# Minibinder variants against an HTH marR-type protein

The target is an HTH marR-type domain-containing protein from Actinomycetes, and the binder is a helical miniprotein of 92 residues.

Target sequence: MPSPTPPRRPDDLVQLLTRAVRLAARRLQGVLEAEGCSLDAWRVLASLSDGEGHHMTGLAEAAFLPPPTLTKLVDQLVDQNLVHRRVDPFDRRRILAHLTPRGQEYWRRVDRAVRAGRPSLGDGDDDLLRSLLHRLAATLEDPARV

Starting binder sequence: GKYKEKNIWLFDYLNDKLMEILDEIEEELLELAKNGKYDEVKEILDEVASEVFEAYLEDIKEWYGDNFSLEELKEELIERYIEFLKEEIEEQ

Modelled complex:
């Protein structure tokens, strides 16, 4: 029978990560709300931000959205003149969604606000944290490592 | 109108899903069309479209509501693909 695990403490790595993710998500949500942009709209706009047209199935996959959520959202973005429907010039059977010029400016404004609202640890610590998180992920994916 | 345009995005999504399947058998469908066997093409398209619509039936009902015809939506997708096949044959 396995031994009982000791109770988790405030400095436990998993609890620290959970708290960091929750705080980061709350901050993102606050920034987006101030810009009048839902999280789902952010995901769709980010997927369209390469300036290319996207088929609806590709957009749903990239934004990780269920079809009814995606289609209602795209409808709303079209109503706001942020997204445009075009026939695919390379496959006339299919339709592309892509940003209008107003949609491109809207995305730049929202993206700028999100980036400005992202705290920095300073002194290269952002890069250090990224490196440590990559190493942590690699360690957790390998069940033979401690 | 505006309401018709709001319904078109799910139509475009369903069309994309249909194309993903049909691309795997497009050469077969094109050969049937070249031989004038459009009845057989329509039968295959109807079967594939029925499978797609069955998988997304709840999404279709949520988006279009109670006053839509599933058969009319399916027929519209099928005819769009048949027009594509006719254009491909004419461009030879």
């Amino acid at each position: 029978m396995p031994s009982p695990t000791p109770p988790r403490r405030p400095d436990d790595l998993v609890q620290l990560l959970t708290r960091a993710v929750r705080l980061a998500a709350r901050r993102l949500q606050g920034v987006l709300e101030a810009e009048g942009c839902s999280l789902d709209a952010w995901r769709v706009l980010a997927s369209l931000s390469d300036g290319e047209g996207h088929h609806m199935t590709g957009l749903a996959e990239a934004a990780f959205l269920p079809p009814p959520t995606l289609t209602k959202l795209v409808d709303q973005l079209v109503d706001q003149n942020l997204v445009h429907r075009r026939v695919d010039p390379f496959d006339r059977r299919r339709i592309l969604a892509h940003l209008t010029p107003r949609g491109q400016e809207y995305w730049r404004r929202v993206d700028r606000a999100v980036r400005a609202g992202r705290p920095s640890l300073g002194d290269g610590d952002d890069d250090l944290l990224r490196s440590l998180l990559h190493r942590l992920a690699a360690t957790l994916e390998d069940p033979a490592r401690v | 109108g505006k309401y018709k345009e709001k319904n078109i995005w799910l139509f475009d999504y369903l069309n994309d899903k249909l194309m993903e399947i049909l691309d795997e058998i497009e050469e077969e469908l094109l050969e049937l069309a070249k031989n004038g066997k459009y009845d057989e093409v329509k039968e295959i398209l109807d079967e594939v479209a029925s499978e797609v619509f069955e998988a997304y039936l709840e999404d279709i009902k949520e988006w279009y509501g109670d006053n839509f015809s599933l058969e009319e939506l399916k027929e519209e997708l099928i005819e769009r693909y048949i027009e594509f096949l006719k254009e491909e044959i004419e461009e030879q």

The target's site includes a helical region (Met56, Thr57, Pro67, Pro68, Thr71, Val74 and Asp75), strand residues Arg85 and Ile95, and a positively charged loop carrying Arg92, Arg93 and Arg94. The binder lays its second helix across this surface, with further contacts from its third and fourth helices. All structures and outcomes here are model predictions, so experiments might show something different.

1. What happens when the starting binder takes Trp9→Tyr and Met19→Trp, both in its second helix? The variant is less likely to bind, by the model, and the starting design stays. Binder Trp9 rests among target residues including Met56, Val74, Val78 and Arg85 and hydrogen-bonds to Asp75, while binder Met19 lies against the target's Arg93 and Arg94. The variant cannot be placed reliably on the target, so the fault could lie with the smaller ring at 9, the bulkier side chain at 19, or both.

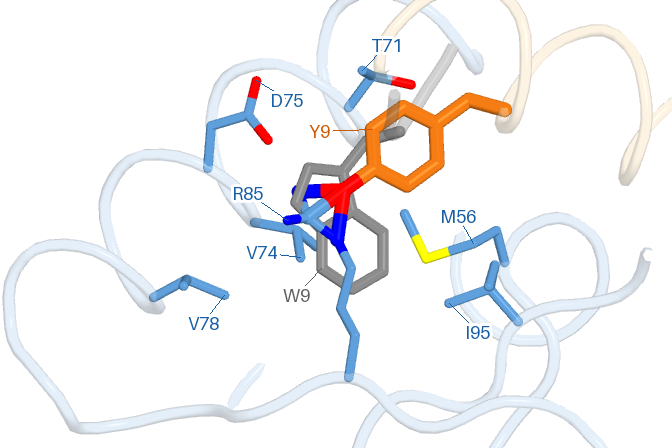
Binder Trp9→Tyr, with the old side chain in gray, the new one in orange, and target residues including Met56, Val74, Asp75 and Arg85 in blue. In every panel, a dashed line is a polar contact in that particular model; the text goes by what most predictions agree on, which may be fewer bonds.

2. How does Met19→Ile fare on its own? It is computed to be favorable, and this variant becomes the best design so far. Isoleucine touches the same target residues as methionine, Arg93 and Arg94, so the contacts alone do not explain the gain. Its stiffer, branched shape may sit better against the hydrocarbon stretches of these arginines.

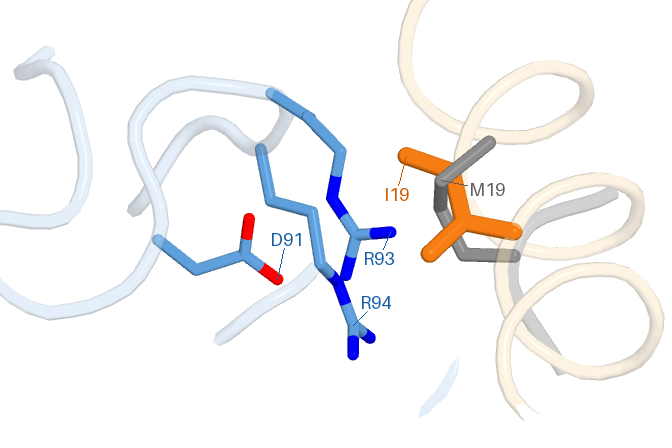
Binder Met19→Ile beside target Asp91, Arg93 and Arg94.

3. With Ile19 in place, what do Asn7→Thr and Asn15→Asp do? By the model, they make binding far less likely, and neither is kept. Binder Asn7, in a loop, only grazes target Thr71, whereas Asn15 in the binder's second helix hydrogen-bonds to the backbone of target Arg93. Aspartate lacks asparagine's hydrogen-bond donor and might lose that link, but the variant has no dependable structure and the changes are not tested separately.

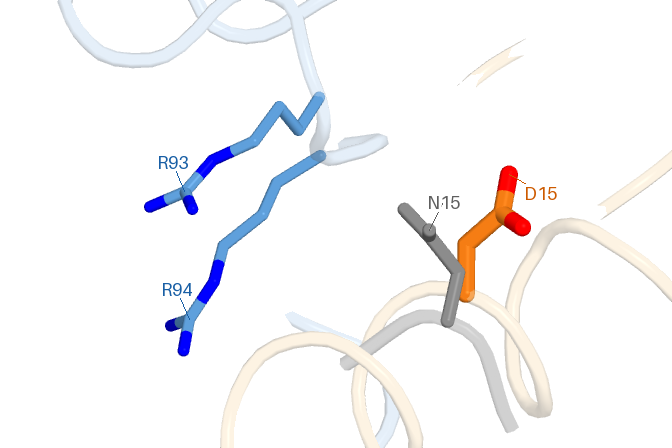
Binder Asn15→Asp near target Arg93 and Arg94.

4. Does Asp12→Met, in the second helix, help or hurt? The change is computed to be unfavorable and is dropped. Binder Asp12 forms a salt bridge with target Arg85 and touches target Ile95. Methionine gives up the charge and may offer too little in return, although its own contacts remain uncertain.

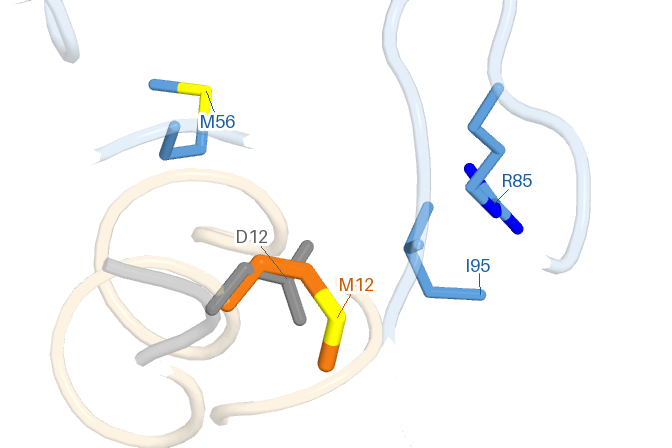
Binder Asp12→Met with target Met56, Arg85 and Ile95.

5. What follows from pairing Trp9→Tyr with Asp12→Gln? The model makes this variant far less likely to bind than the best design so far. Both original binder residues contact target Arg85, tryptophan through packing and aspartate through charge. Altering them together may unsettle this patch, but no trustworthy arrangement of the complex emerges to confirm it.

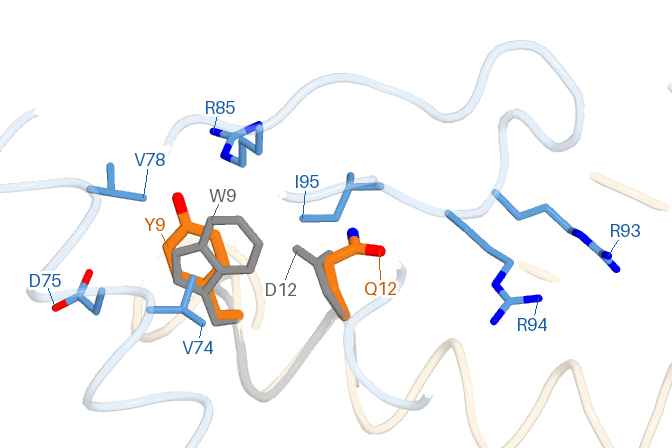
Binder Trp9→Tyr and Asp12→Gln with target Val74, Asp75, Arg85 and Ile95.

6. How do Asp12→Glu and Ile19→Pro affect the design? They are computed to be strongly unfavorable and are discarded. Glutamate keeps the charge that pairs with target Arg85 but has a longer reach. Proline lacks a backbone amide hydrogen and could distort the binder's second helix where Ile19 meets target Arg93 and Arg94. That is a chemical inference, since the placement is unresolved and neither change is isolated.

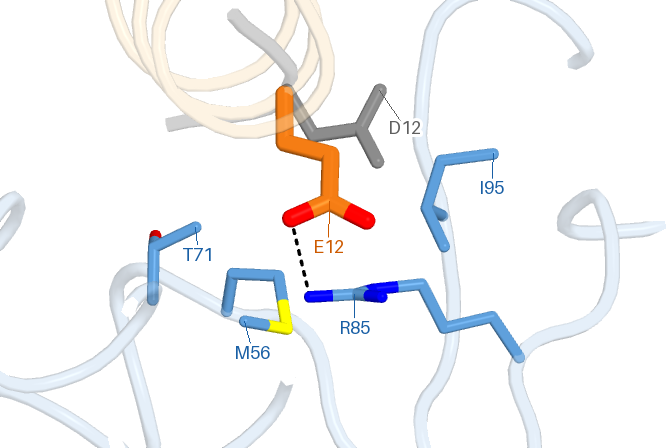
Binder Asp12→Glu among target Met56, Thr71, Arg85 and Ile95.

7. What about Asp16→Trp together with Ile19→Glu? Binding becomes far less likely, by the model, so both original residues stay. Asp16, in the binder's second helix, hydrogen-bonds to the backbone of target Met56 and Thr57, a role that a bulky indole is poorly suited to copy. Glutamate at 19 might seem a match for target Arg93 and Arg94, but any attraction fails to rescue the pair. The new contacts cannot be modelled with confidence.

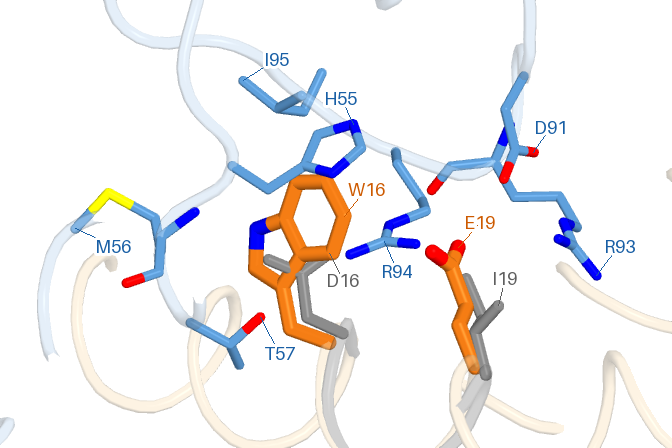
Binder Asp16→Trp and Ile19→Glu, laid onto the earlier design's pose, near target Met56, Thr57, Arg93 and Arg94.

8. What comes of Ile8→Trp in the second helix and Phe84→Tyr in the fourth? The combination is computed to be unfavorable and is set aside. Binder Trp8 keeps isoleucine's contact with target Arg85 and also reaches Val78, while binder Tyr84 stays against target Arg93. Meanwhile, binder Trp9 gains target Leu70 but loses its packing against Asp75, Val78 and Arg85. The added ring may crowd its neighbor, though the change at 84 could also contribute.

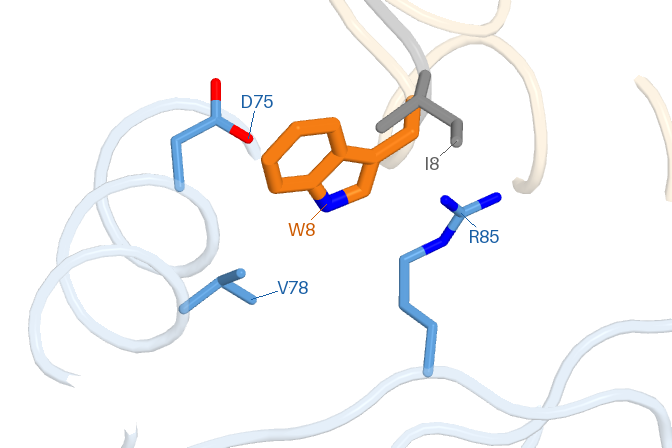
Binder Ile8→Trp beside target Asp75, Val78 and Arg85.

9. How does Ile19→Leu, an exchange of isomers, turn out? The leucine variant is less likely to bind, by the model, and Ile19 remains. Both side chains lie against target Arg93 and Arg94. Farther away, binder Trp63 trades target Pro67 for Lys72, and binder Asp59 picks up target Pro68. These shifts offer no clear explanation, but isoleucine's advantage over both leucine and methionine suggests that branching close to the backbone suits this spot.

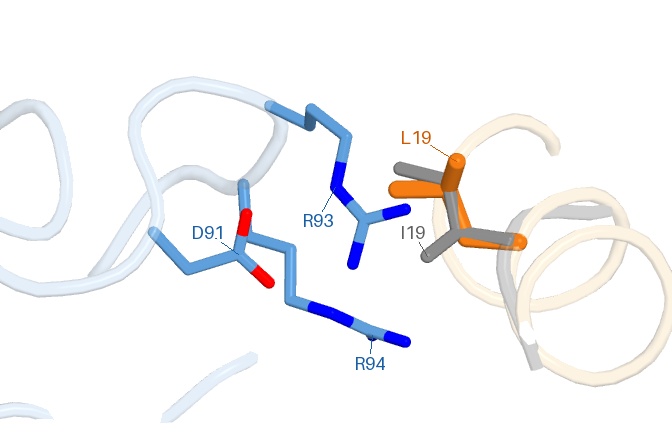
Binder Ile19→Leu with target Asp91, Arg93 and Arg94.

10. What is the effect of Trp9→Glu alone? It is computed to be unfavorable, leaving the best design so far unchanged. Tryptophan covers a largely nonpolar target patch that includes Met56, Val74, Val78 and Ala97. Where glutamate would settle is unclear, but a negative charge could be costly to bury there, especially beside target Asp75.

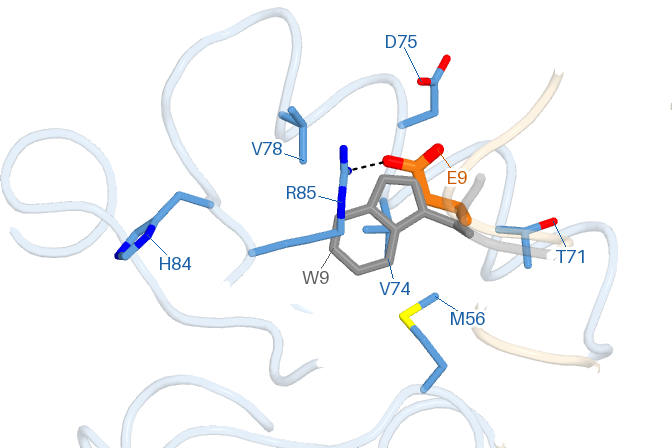
Binder Trp9→Glu among target Met56, Val74, Asp75, Val78 and Arg85.

11. How does the design respond to Trp9→Tyr plus Tyr13→Trp, a turn apart on the second helix? By the model it is less likely to bind, and the pair is not kept. Binder Tyr9 gains target Leu70 and a backbone hydrogen bond with Asp75 but no longer reaches Val78, Arg85 or Ala97. Binder Trp13 retains target Met56 and Thr57 but loses Pro67. Binder Leu10 also leaves target Thr71, and binder Glu20 loses its hydrogen bond to target Thr57, suggesting a poorer fit along the helix.

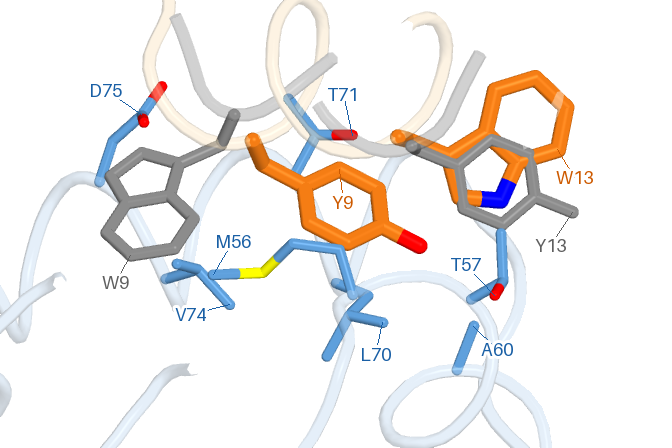
Binder Trp9→Tyr and Tyr13→Trp with target Met56, Thr57, Leu70, Thr71 and Asp75.

12. What if Trp9→Tyr comes with Glu26→Gln instead? This variant is computed to be unfavorable and is dropped. Glu26, farther along the binder's second helix, forms a salt bridge with target Arg93 that neutral glutamine cannot make. With no reliable model of the complex, that loss cannot be separated from altered packing around target Val74 and Val78.

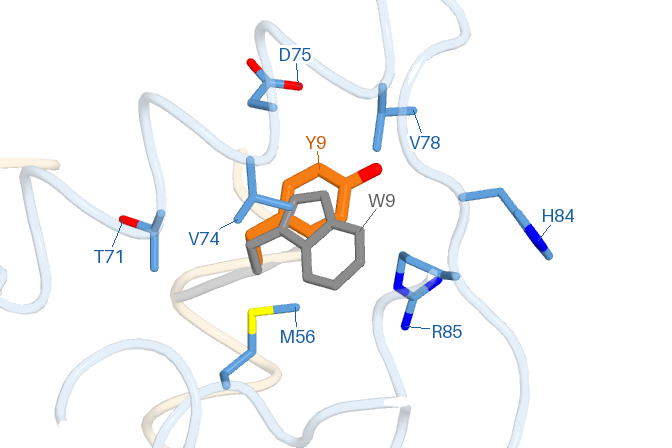
Binder Trp9→Tyr near target Thr71, Val74, Asp75, His84 and Arg85.

13. Where does Trp9→Tyr with Tyr81→Phe, in the fourth helix, leave the design? It is less likely to bind, by the model, so neither change carries forward. Binder Phe81 preserves the contact with target Arg93. Binder Tyr9 keeps target Val78 and Arg85 this time but misses Met56 and Ala97, and binder Leu10 slips off target Thr71. Tyrosine seems unable to span the patch that tryptophan covers, though removing the hydroxyl at 81 may matter too.

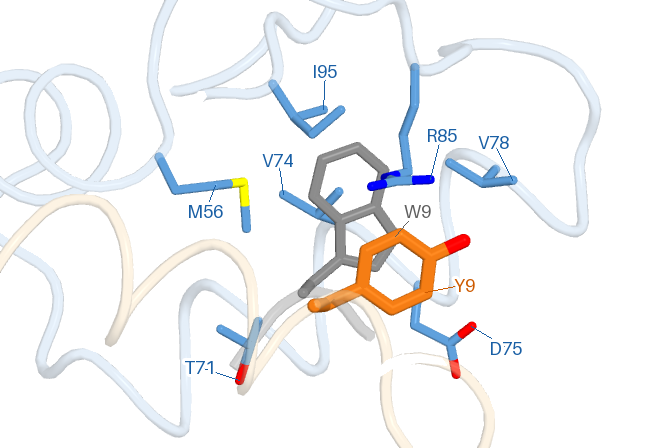
Binder Trp9→Tyr with target Met56, Thr71, Val78, Arg85 and Ile95.

14. And how does Trp9→Leu fare alongside Tyr81→Phe? The pair is computed to be unfavorable against the best design so far. Leucine is nonpolar but may fit the surface around target Met56 and Val74 less well than a flat indole. The binder's position is too uncertain to check this, or to tell whether its Phe81 still meets target Arg93.

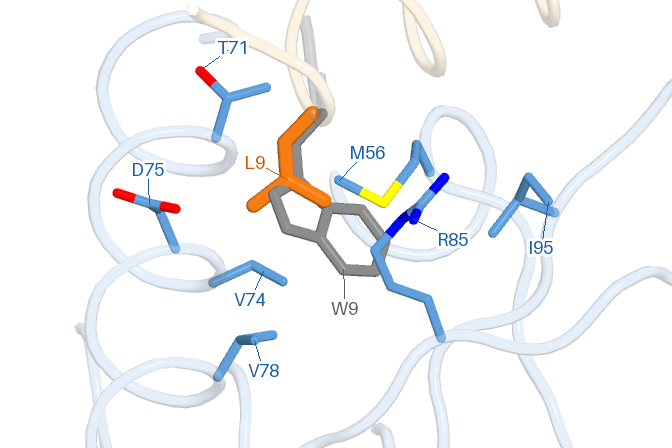
Binder Trp9→Leu among target Met56, Val74, Val78 and Arg85.

15. What does Glu87→Gln do in the fourth helix? The model finds binding less likely, and Glu87 is retained. This glutamate forms a salt bridge with target Arg92, whereas glutamine only brushes that arginine. Since the side chains are nearly the same size and nothing else is changed, the negative charge is probably what counts.

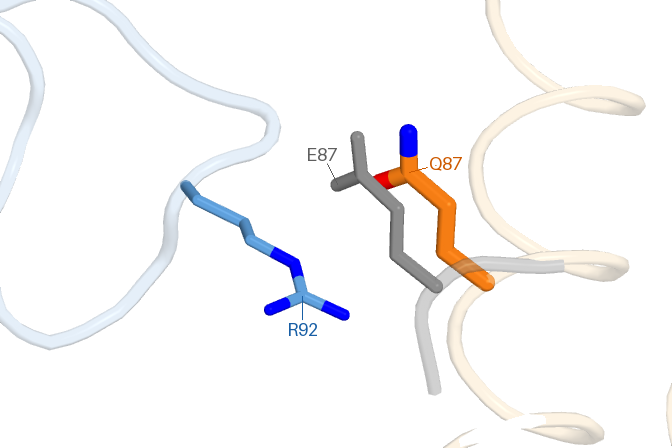
Binder Glu87→Gln beside target Arg92.

16. What results from Tyr13→Trp combined with Ile19→Trp? The variant is computed to be strongly unfavorable and is discarded. Binder Tyr13 fits against target Met56, Thr57 and Pro67, and binder Ile19 against target Arg93 and Arg94. Larger rings at both positions may keep the helix from seating, though the model offers no convincing complex in which to locate a clash.

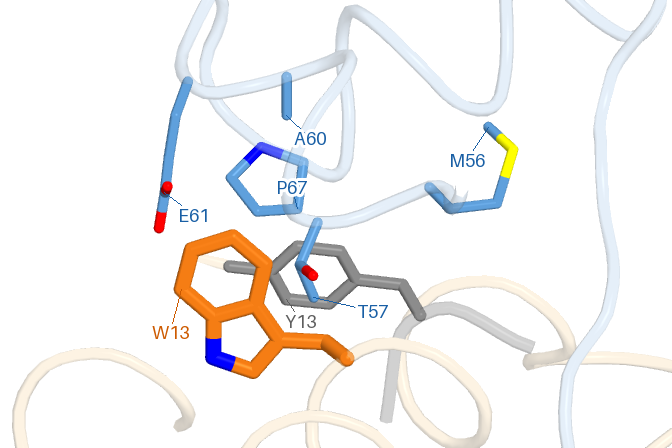
Binder Tyr13→Trp near target Met56, Thr57, Ala60 and Pro67.

17. How do Asp12→Tyr in the second helix and Trp63→Val in the third turn out? This variant is more likely to bind, by the model, and becomes the best design so far. Binder Tyr12 gives up the salt bridge to target Arg85, keeps Ile95 and adds Arg94. Binder Val63 touches target Pro68 but leaves Pro67, while binder Asp59 now meets both prolines and binder Trp9 gains target Ile95. The new packing may outweigh the lost polar links, which also include binder Glu26 to target Arg93 and binder Asp16 to the backbone of target Thr57. Neither change can be credited alone.

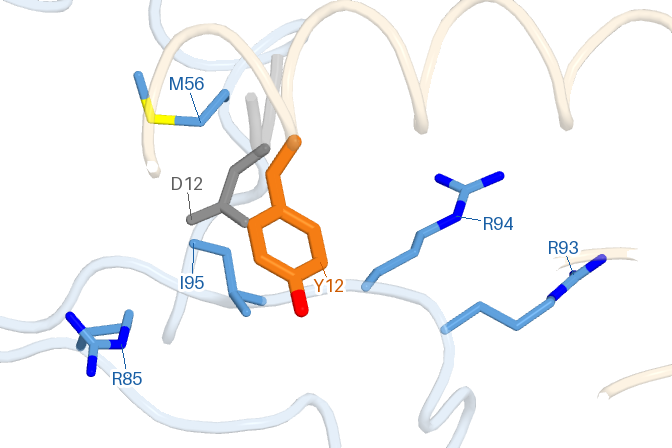
Binder Asp12→Tyr with target Arg85, Arg93, Arg94 and Ile95.

18. With Tyr12 and Val63 in place, what do Trp9→Ser and its neighbor Leu10→Phe bring? They are computed to be favorable, and both are kept. Binder Ser9 gives up much of tryptophan's packing but still touches target Thr71 and Val74, hydrogen-bonds to Asp75 through both side chain and backbone, and hydrogen-bonds to Arg85. Binder Phe10 settles against target Pro67 and Thr71, which leucine only skims. The binder's Asp16 and Glu26 recover their lost links and its Phe84 reaches target Arg92, although its Tyr12 leaves target Arg94. Polar bonds at 9 and aromatic packing at 10 may together replace the large ring, but their separate effects are unknown.

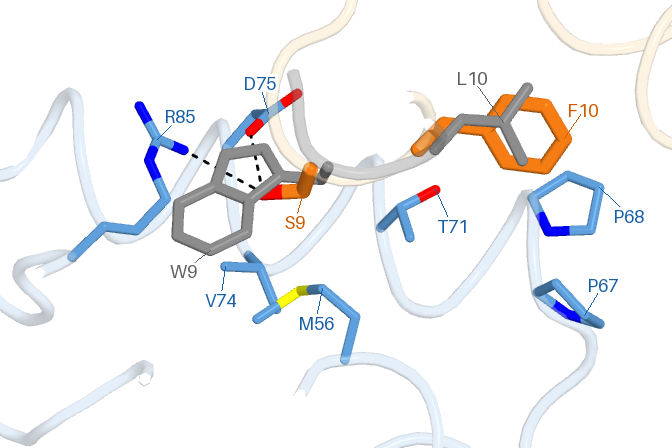
Binder Trp9→Ser and Leu10→Phe with target Pro67, Thr71, Val74, Asp75 and Arg85.

The best design overall is variant 18, which carries Trp9→Ser, Leu10→Phe, Asp12→Tyr, Met19→Ile and Trp63→Val. By the model, it is far more likely to bind than the starting design.

Final binder sequence: GKYKEKNISFFYYLNDKLIEILDEIEEELLELAKNGKYDEVKEILDEVASEVFEAYLEDIKEVYGDNFSLEELKEELIERYIEFLKEEIEEQ

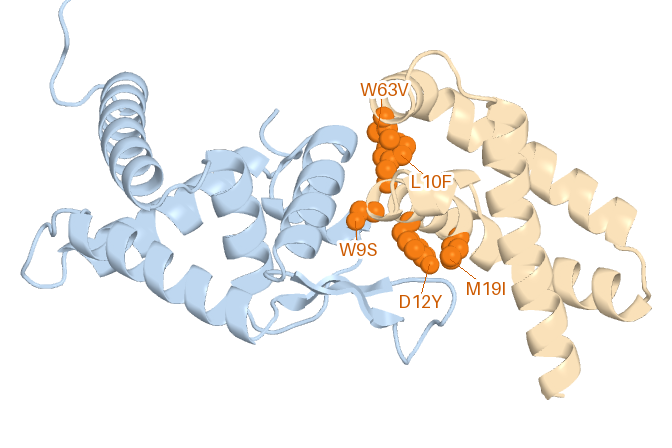
The whole final complex, with the target in pale blue, the binder in pale orange, and side chains that differ from the start as orange spheres.

Against this target, the predictions favor a second helix that combines close packing with well-placed hydrogen bonds. Small, polar Ser9 paired with aromatic Phe10 does best against the target's Pro67, Thr71, Asp75 and Arg85. When the binder has Leu10, designs with Trp9 fare better than those tried with tyrosine, leucine or glutamate there. Binder Tyr12 on target Ile95 is favored together with compact Val63 on target Pro68, and isoleucine is preferred at 19. The binder also keeps Tyr13 for aromatic packing and Asn15 and Asp16 for bonds to the target's backbone, though these are only varied alongside other changes.

At the target's arginine loop, the favored binder offers acids and aromatic rings: Asp23, Glu26, Tyr81 and Phe84 toward target Arg93, and Glu87, Glu88 and Glu91 toward target Arg92. Of these, only Glu87 is tested alone. The predictions argue against neutralizing it and against methionine at 12. Less directly, because the changes come in pairs, they also discourage proline or glutamate at 19, aspartate at 15, and tryptophan at binder positions 8, 13, 16 or 19.